Mutations in an antibody Fv directed at a Laceyella NUDIX domain protein

The antibody covered a largely loop-built surface of a NUDIX domain-containing protein from Laceyella, where acidic side chains and exposed backbone lay beside a helical stretch carrying charged and aromatic residues. All structures and binding changes described here were computed, and none was checked by experiment.

Target sequence: MVFGDSKTCSFVVVGVHVLAVNEKGQVLLKQNGDRWEVPGSLLELGEELEDAARRGFFEETGLVMGSMRLVGVFSGKKYLFQFDDEQAYLVTAVYATSEIYGDFLEANRIQYFNLSQIPTVTEKTHLDFIERLRKQSLPGVCQ

Starting Fv: VH: EVQLLESGGGLVQPGGSLRLSCAASGFTFSDSYMSWVRQAPGKGLEWVSAISSSGGKTYYADSVKGRFTISRDNSKNTLYLQMNSLRAEDTAVYYCAKIGYGFDYWGQGTLVTVSS VL: DIQMTQSPSSLSASVGDRVTITCRASQSVSFGLNWYQQKPGKAPKLLIYANNYLRSGVPSRFSGSGSGTDFTLTISSLQPEDFATYYCQQFIELSQVTFGQGTKVEIK

Here is the predicted structure of the unmutated complex.
């Protein structure tokens, strides 16, 4: 037992997220209701993280990604989520790609954004993913 | 509707050069990866080259590296293949393709014949 | 490089037959296995992408299956317009795009 109280079911889940960046330096976000999110999914039993990233990205965006690299693994108190009587702790591996294929068949729900103009209603923990990528890509920042 | 129109094929001697063009319409060309694929008479498909949307990244099959150069002019919606040091085994129909989920749209092809 | 091997190289079938074509990759292929149809004198046409997703406008008698290194294209009931050559393609990264050698489906 790592977290939760005696009356709350607590569990750890592993997720993946994909920062897809086009050649203009813009990041792809998916609209979910009123907010924007970095595309992602939960890891399935027995699934490799990179396969989950490709699957989740395709399922969320209708796009196929090519080469990828790990940006980082994110965890901690920001990733504790309360859902009804359950508490979930997300550990998520975040990948980046600049090879993005396919048509925007559902383009009304996905959009590229300049890193300086990320929508204010973007999911808060996902802003951390975007900032990590931004720091890795700036001149004079060690990767 | 997506249209891709190759031109520039013809007969050339070994060691010669040709430049192929592919005029694109019906989509935002500057947002798409593009590719060249060839097919020798009576043979299968062979991937040749690809280029990123901006043209900043290029990719080549080992059989053409150092001899062929892919490029694009996004202001003219045109894809190019400069073919130098041509060999008999380069004889093929050359297709221009738009990369989407795979190679989603293809032109009709242009024949390149390399023969003495 | 990933090598793609198709089997058989050709087959003869009648209208209404179930046709199966296999493709084996030398390395595991995630969501990057595509299938193309080509008729004589025509450019190839994408049928199936990402292993088993049917492109819009492709008849439901076409299906893709498999994972890892072994993949199958199935035509559940062959129609006259399906006599053609079929190619598999691995396309994950642009540095490693390869086609299989093709499978010709002919009228018996």
């Amino acid at each position: 037992m790592v977290f939760g109280d005696s009356k709350t079911c607590s569990f750890v889940v592993v997720g993946v997220h994909v920062l897809a960046v086009n050649e203009k330096g813009q990041v792809l976000l998916k609209q979910n209701g009123d907010r924007w999110e970095v595309p992602g999914s939960l890891l399935e039993l027995g699934e490799e993280l990179e396969d989950a990233a490709r699957r989740g990205f395709f399922e969320e965006t209708g796009l196929v990604m090519g080469s990828m690299r790990l940006v980082g693994v994110f965890s901690g108190k920001k990733y504790l989520f309360q859902f009804d009587d359950e508490q979930a702790y997300l550990v998520t591996a975040v990948y980046a790609t600049s090879e993005i294929y396919g048509d925007f068949l559902e383009a009304n729900r996905i959009q590229y954004f300049n890193l300086s103009q990320i929508p204010t209603v973007t999911e808060k923990t996902h802003l951390d993913f975007i900032e990590r990528l931004r720091k890795q890509s700036l001149p004079g920042v060690c990767q | 509707e997506v249209q891709l129109l190759e031109s520039g094929g013809g007969l050339v001697q070994p060691g010669g050069s040709l430049r192929l063009s592919c005029a694109a319409s019906g989509f935002t060309f500057s947002d798409s990866y593009m590719s060249w694929v060839r097919q020798a008479p009576g043979k299968g498909l062979e991937w040749v080259s690809a280029i990123s949307s901006s043209g900043g990244k290029t990719y080549y099959a080992d059989s053409v590296k150092g001899r062929f150069t892919i490029s694009r002019d996004n202001s003219k919606n045109t894809l190019y293949l400069q073919m130098n040091s041509l060999r008999a085994e380069d004889t093929a129909v050359y297709y221009c393709a738009k990369i989407g989920y795979g190679f989603d749209y293809w032109g009709q092809g242009t024949l390149v014949t390399v023969s003495s | 490089d990933i090598q793609m091997t198709q089997s058989p190289s050709s087959l003869s079938a009648s209208v209404g037959d179930r046709v199966t074509i296999t493709c084996r990759a030398s390395q595991s292929v995630s969501f990057g296995l595509n299938w193309y149809q080509q008729k004589p004198g025509k450019a190839p046409k994408l049928l199936i992408y990402a292993n088993n997703y049917l492109r819009s406008g492709v008849p439901s008698r076409f299906s893709g299956s498999g994972s890892g290194t072994d993949f199958t294209l199935t035509i559940s009931s062959l129609q006259p317009e399906d006599f053609a050559t079929y190619y598999c393609q691995q396309f994950i990264e642009l540095s490693q795009v390869t086609f299989g050698q093709g499978t010709k489906v002919e009228i018996k």

Numbering ran sequentially along each chain, without a standard antibody scheme. Each mutant was built on and compared with the incumbent, the best design up to that point.

(1) Heavy p.Ser54Leu was expected to enhance affinity and was carried forward. In CDR-H2, serine had hydrogen bonded to target Glu23 through both side chain and backbone. Leucine kept the backbone bond and packed against the glutamate, while heavy Gly56 added a backbone bond to it. The loop's backbone thus appeared able to hold Glu23 without this hydroxyl.

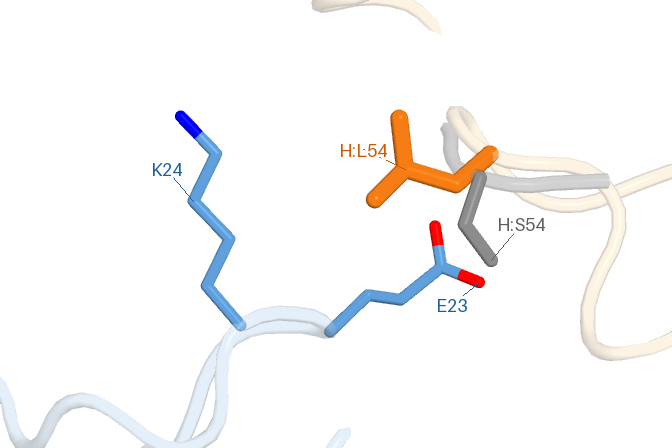
Heavy p.Ser54Leu near target Glu23 and Lys24, with the old side chain gray, the new one orange and target residues blue. In every panel, a dashed line is a polar contact in that particular model; a bond that most other predictions lack is treated as absent in the text.

(2) Heavy p.Tyr59Leu left predicted affinity about the same, and the incumbent stayed. This CDR-H2 tyrosine had packed on and hydrogen bonded to target Glu99, whereas leucine made no lasting contact. Heavy Ser53 gained a bond to target Glu23, and light Glu93 came close to the like-charged target Glu99. The tyrosine's contacts seemed dispensable or readily offset.

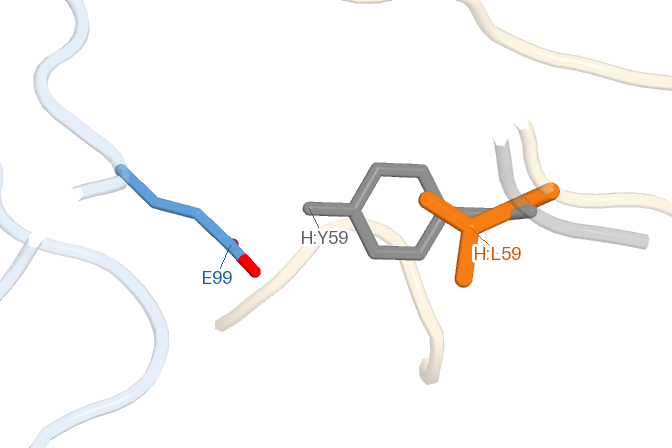
Heavy p.Tyr59Leu with target Glu99.

(3) For heavy p.Tyr101Phe, no appreciable change in affinity was expected, and it was not retained. Removing the hydroxyl in CDR-H3 cost hydrogen bonds to the backbone of target Gly62 and Asp103, and packing on Val64 also lapsed. The ring still lay against target Phe58 and Gly102, suggesting that it mattered more than the hydroxyl.

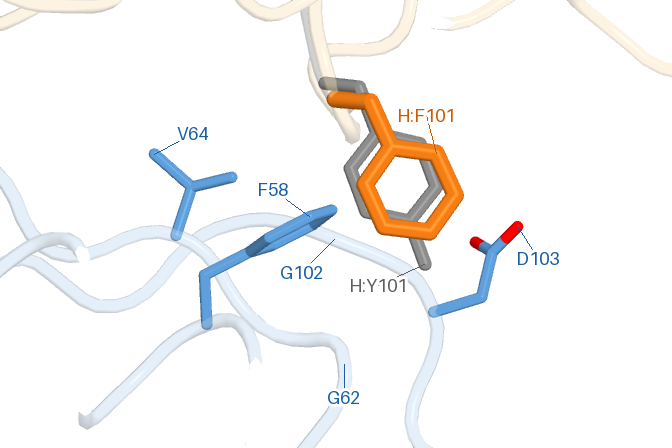
Heavy p.Tyr101Phe with target Phe58, Gly62, Val64, Gly102 and Asp103.

(4) The double mutant heavy p.Ser52Pro/light p.Tyr53Asn was expected to enhance affinity and became the incumbent. Proline in CDR-H2 only grazed target Glu23, to which serine had hydrogen bonded; asparagine in CDR-L2 packed on target Phe58, as tyrosine had. Heavy Tyr33 gained a bond to the target Ile100 backbone and, with light Leu94, packed on target Glu99. Heavy Gly56 and Tyr59 lost their bonds, and heavy Tyr101 left target Phe58. The benefit may have come from this resettling, but could not be assigned to either mutation.

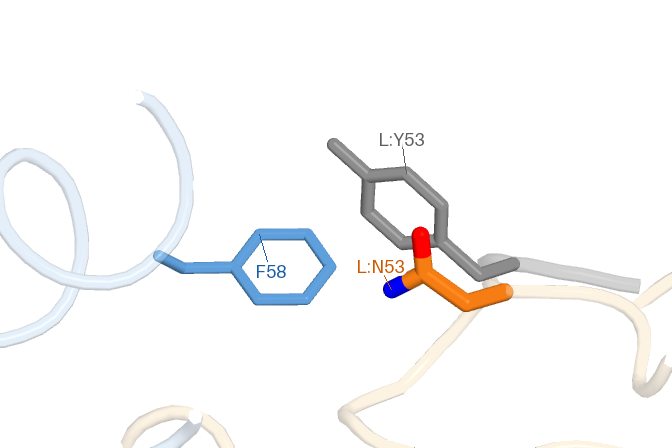
Light p.Tyr53Asn with target Phe58.

(5) Heavy p.Ser53Thr was predicted to be neutral for affinity and was set aside. Threonine preserved this CDR-H2 residue's hydroxyl and both its backbone and side-chain bonds to target Glu23, which probably explained the tolerance. Heavy Pro52 now packed on that glutamate, while heavy Tyr33 stopped packing on target Glu99.

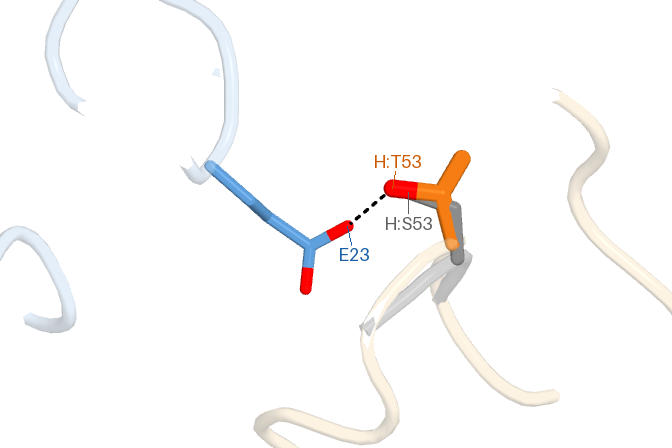
Heavy p.Ser53Thr with target Glu23.

(6) Enhanced affinity was expected from heavy p.Pro52Tyr, which replaced the incumbent. Where proline had scarcely reached the target, tyrosine packed on Glu23 and Glu99 and hydrogen bonded to Ser98 and Glu99. Light Ile92 also gained a backbone bond to target Tyr101, although heavy Tyr33, heavy Ile99 and light Tyr49 lost some packing. A long side chain with a polar tip plausibly suited the span between these two target loops.

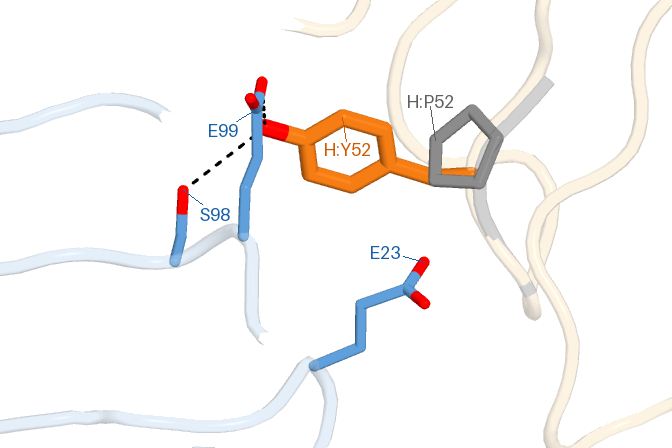
Heavy p.Pro52Tyr with target Glu23, Ser98 and Glu99.

(7) With heavy p.Tyr52Gln, predicted affinity was essentially unchanged, so tyrosine stayed. Glutamine gave up the contacts with target Glu99 but still packed on Glu23 and bonded to the Ser98 backbone. Heavy Gly55 and Gly56 added backbone bonds to target Glu23, and heavy Tyr33 packed on target Glu99 again. Reach and polarity apparently sufficed without a ring.

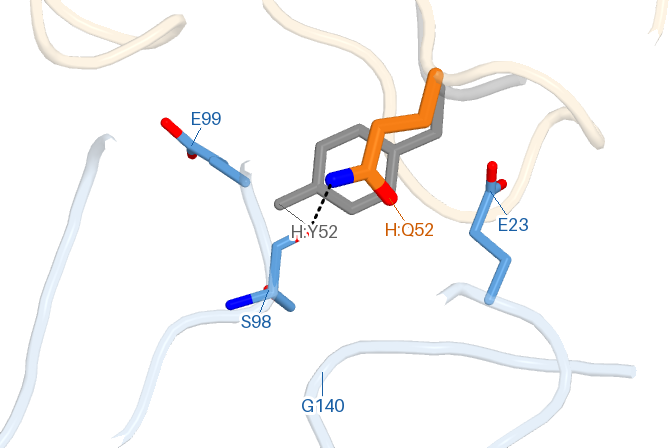
Heavy p.Tyr52Gln with target Glu23, Ser98, Glu99 and Gly140.

(8) Heavy p.Tyr52Ser/light p.Ile92Leu was expected to reduce affinity and was discarded. Serine bonded only to target Glu23, leaving Ser98 and Glu99. In CDR-L3, leucine packed on target Arg54, replacing isoleucine's packing on Gly66 and backbone bond to target Tyr101. Heavy Tyr33 and light Leu94 also lost contacts along target Glu99 to Tyr101. A looser hold on that loop was a likely cause, though this mutant did not separate the two mutations.

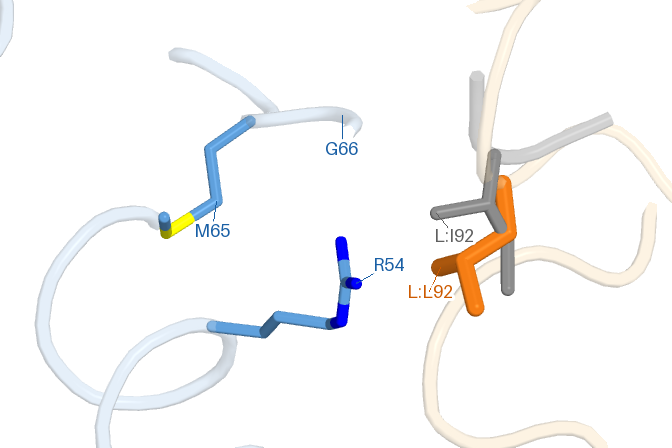
Light p.Ile92Leu with target Arg54, Met65 and Gly66.

(9) A large reduction in affinity was expected for heavy p.Tyr33Asp/light p.Ser30Arg, and it was rejected. Tyr33 in CDR-H1 had bonded to the backbone of target Ser98 and Ile100 and packed on target Tyr101; Ser30 in CDR-L1 had bonded to target Asp51. The mutant could not be placed reliably on the target, so its contacts were unknown. Losing the ring and adding negative charge near target Glu99 might have hurt, as might the bulk of arginine.

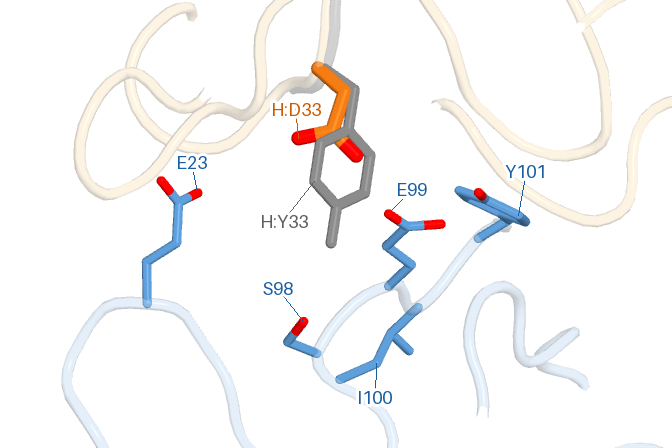
Heavy p.Tyr33Asp laid onto the earlier design's pose, with target Glu23, Ser98, Glu99, Ile100 and Tyr101.

(10) Heavy p.Tyr33Ala was expected to reduce affinity sharply and was dropped. Alanine maintained none of the tyrosine's contacts. Heavy Tyr52 also lost its bond to target Ser98 and packing on Glu99, and light Ser30 released target Asp51. New packing on target Val64 and Tyr101 evidently did not compensate, suggesting that the tyrosine helped seat the wider interface.

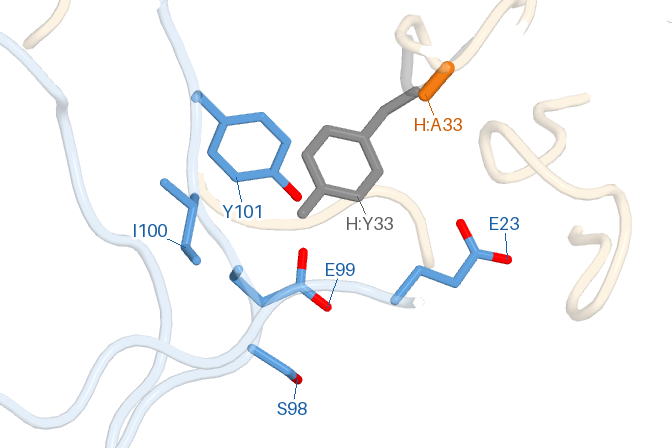
Heavy p.Tyr33Ala with target Glu23, Ser98, Glu99, Ile100 and Tyr101.

(11) Heavy p.Tyr101Phe, now made on the newer incumbent, again had little expected effect on affinity and was not kept. The bonds to the target Gly62 and Asp103 backbone disappeared, as did packing on target Tyr101 and light Ile92's contact with target Gly66. The ring remained against target Val64, Gly102 and Asp103, consistent with a dispensable hydroxyl.

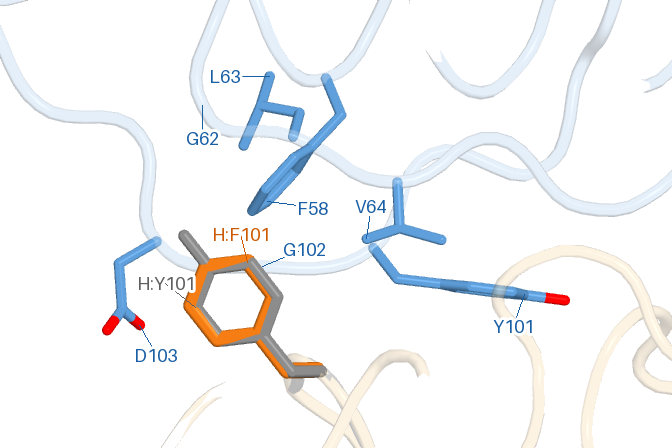
Heavy p.Tyr101Phe with target Phe58, Gly62, Leu63, Val64, Tyr101, Gly102 and Asp103.

(12) Affinity was predicted to hold steady with heavy p.Tyr59Phe, and the incumbent remained. By this stage the tyrosine merely brushed target Glu99, and phenylalanine did the same, so the hydroxyl had no steady bond to lose.

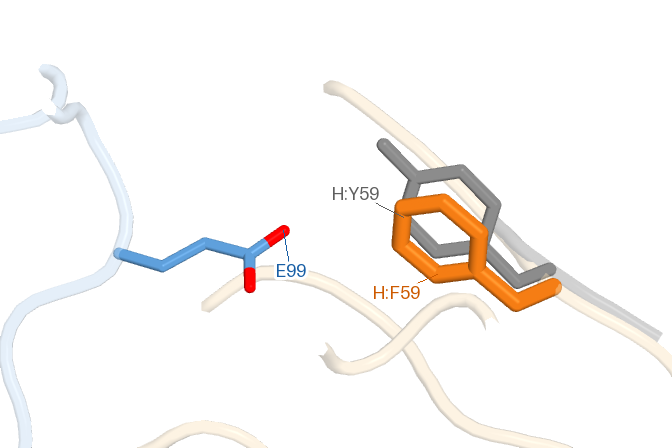
Heavy p.Tyr59Phe with target Glu99.

(13) Heavy p.Tyr52Ser alone was expected to reduce affinity and was not adopted. The short serine again bonded only to target Glu23. Heavy Tyr33, light Ile92 and light Leu94 lost contacts with target Ile100, Tyr101 and Glu99, respectively, while heavy Gly56 and Tyr59 regained their bonds. Shortening this side chain was therefore enough for a predicted loss, without any light-chain mutation.

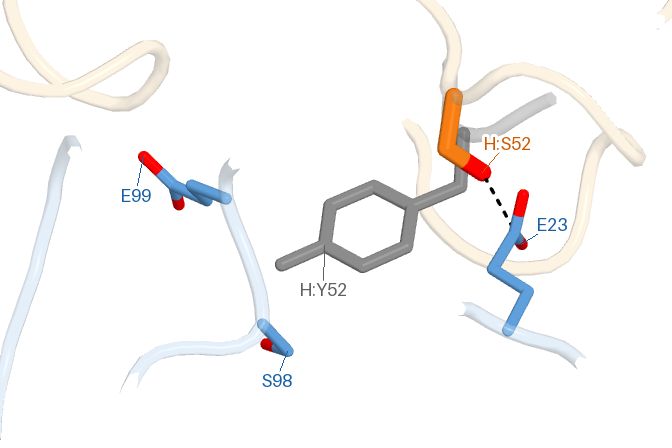
Heavy p.Tyr52Ser with target Glu23, Ser98 and Glu99.

(14) For heavy p.Tyr33Asn, the expected reduction in affinity was large, and tyrosine was retained. Asparagine made neither bond to the target backbone and hardly touched target Tyr101. Heavy Tyr52 and light Ile92 lost contacts with the same loop, and light Glu93 approached the like-charged target Glu99. Polarity apparently could not substitute for the tyrosine's length and ring.

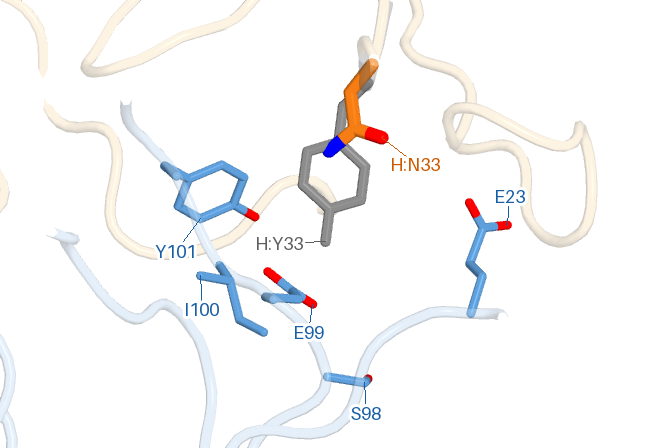
Heavy p.Tyr33Asn with target Glu23, Ser98, Glu99, Ile100 and Tyr101.

(15) Heavy p.Tyr101Gln/light p.Phe91Ile was expected to reduce affinity, leaving the incumbent in place. Glutamine kept the bond to the target Gly62 backbone and packing on Gly102, but lost target Val64, Tyr101 and Asp103. Isoleucine in CDR-L3 still packed on target Tyr101. Light Ile92 lost its contacts, while heavy Lys98 gained a salt bridge to target Asp103. Reduced aromatic packing was a plausible cause, but neither mutation was tested alone.

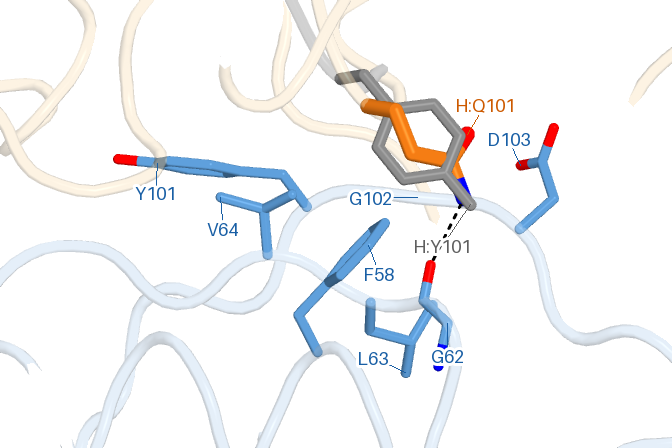
Heavy p.Tyr101Gln with target Phe58, Gly62, Leu63, Val64, Tyr101, Gly102 and Asp103.

The best design overall was mutant 6, which differed from the start by heavy p.Ser52Tyr/heavy p.Ser54Leu/light p.Tyr53Asn. Its interface was modelled with confidence, and its predicted affinity was greatly enhanced over the start.

Final Fv: VH: EVQLLESGGGLVQPGGSLRLSCAASGFTFSDSYMSWVRQAPGKGLEWVSAIYSLGGKTYYADSVKGRFTISRDNSKNTLYLQMNSLRAEDTAVYYCAKIGYGFDYWGQGTLVTVSS VL: DIQMTQSPSSLSASVGDRVTITCRASQSVSFGLNWYQQKPGKAPKLLIYANNNLRSGVPSRFSGSGSGTDFTLTISSLQPEDFATYYCQQFIELSQVTFGQGTKVEIK

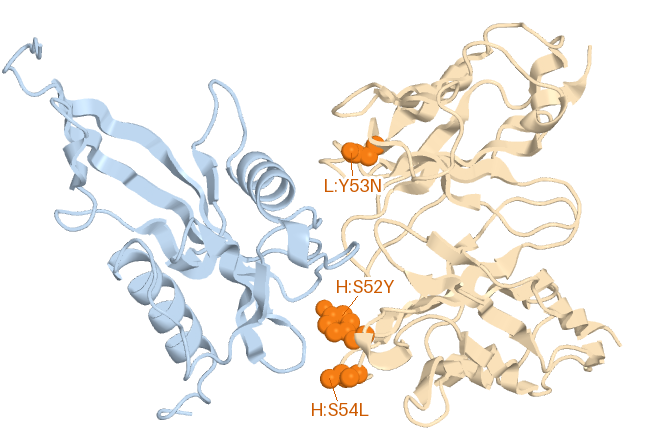
The final complex, with the target pale blue, the binder pale orange and side chains that differ from the start as orange spheres.

The predictions favored a binder that gripped the target loop from Ser98 to Asp103 while holding Glu23. Heavy position 33 called for tyrosine, bonding to that loop's backbone and packing on target Tyr101. Heavy 52 favored a long polar side chain, tyrosine or glutamine, reaching from target Glu23 to Ser98. Around that glutamate, serine or threonine served at heavy 53, and leucine was preferred to serine at heavy 54. Heavy 101 accepted either tyrosine or phenylalanine, and heavy 59 was permissive. Light residues 91 to 94 supported the site around target Tyr101, although their preferences were not isolated. The predictions argued against short side chains at heavy 33, serine at heavy 52, and removing the rings at heavy 101 and light 91 together.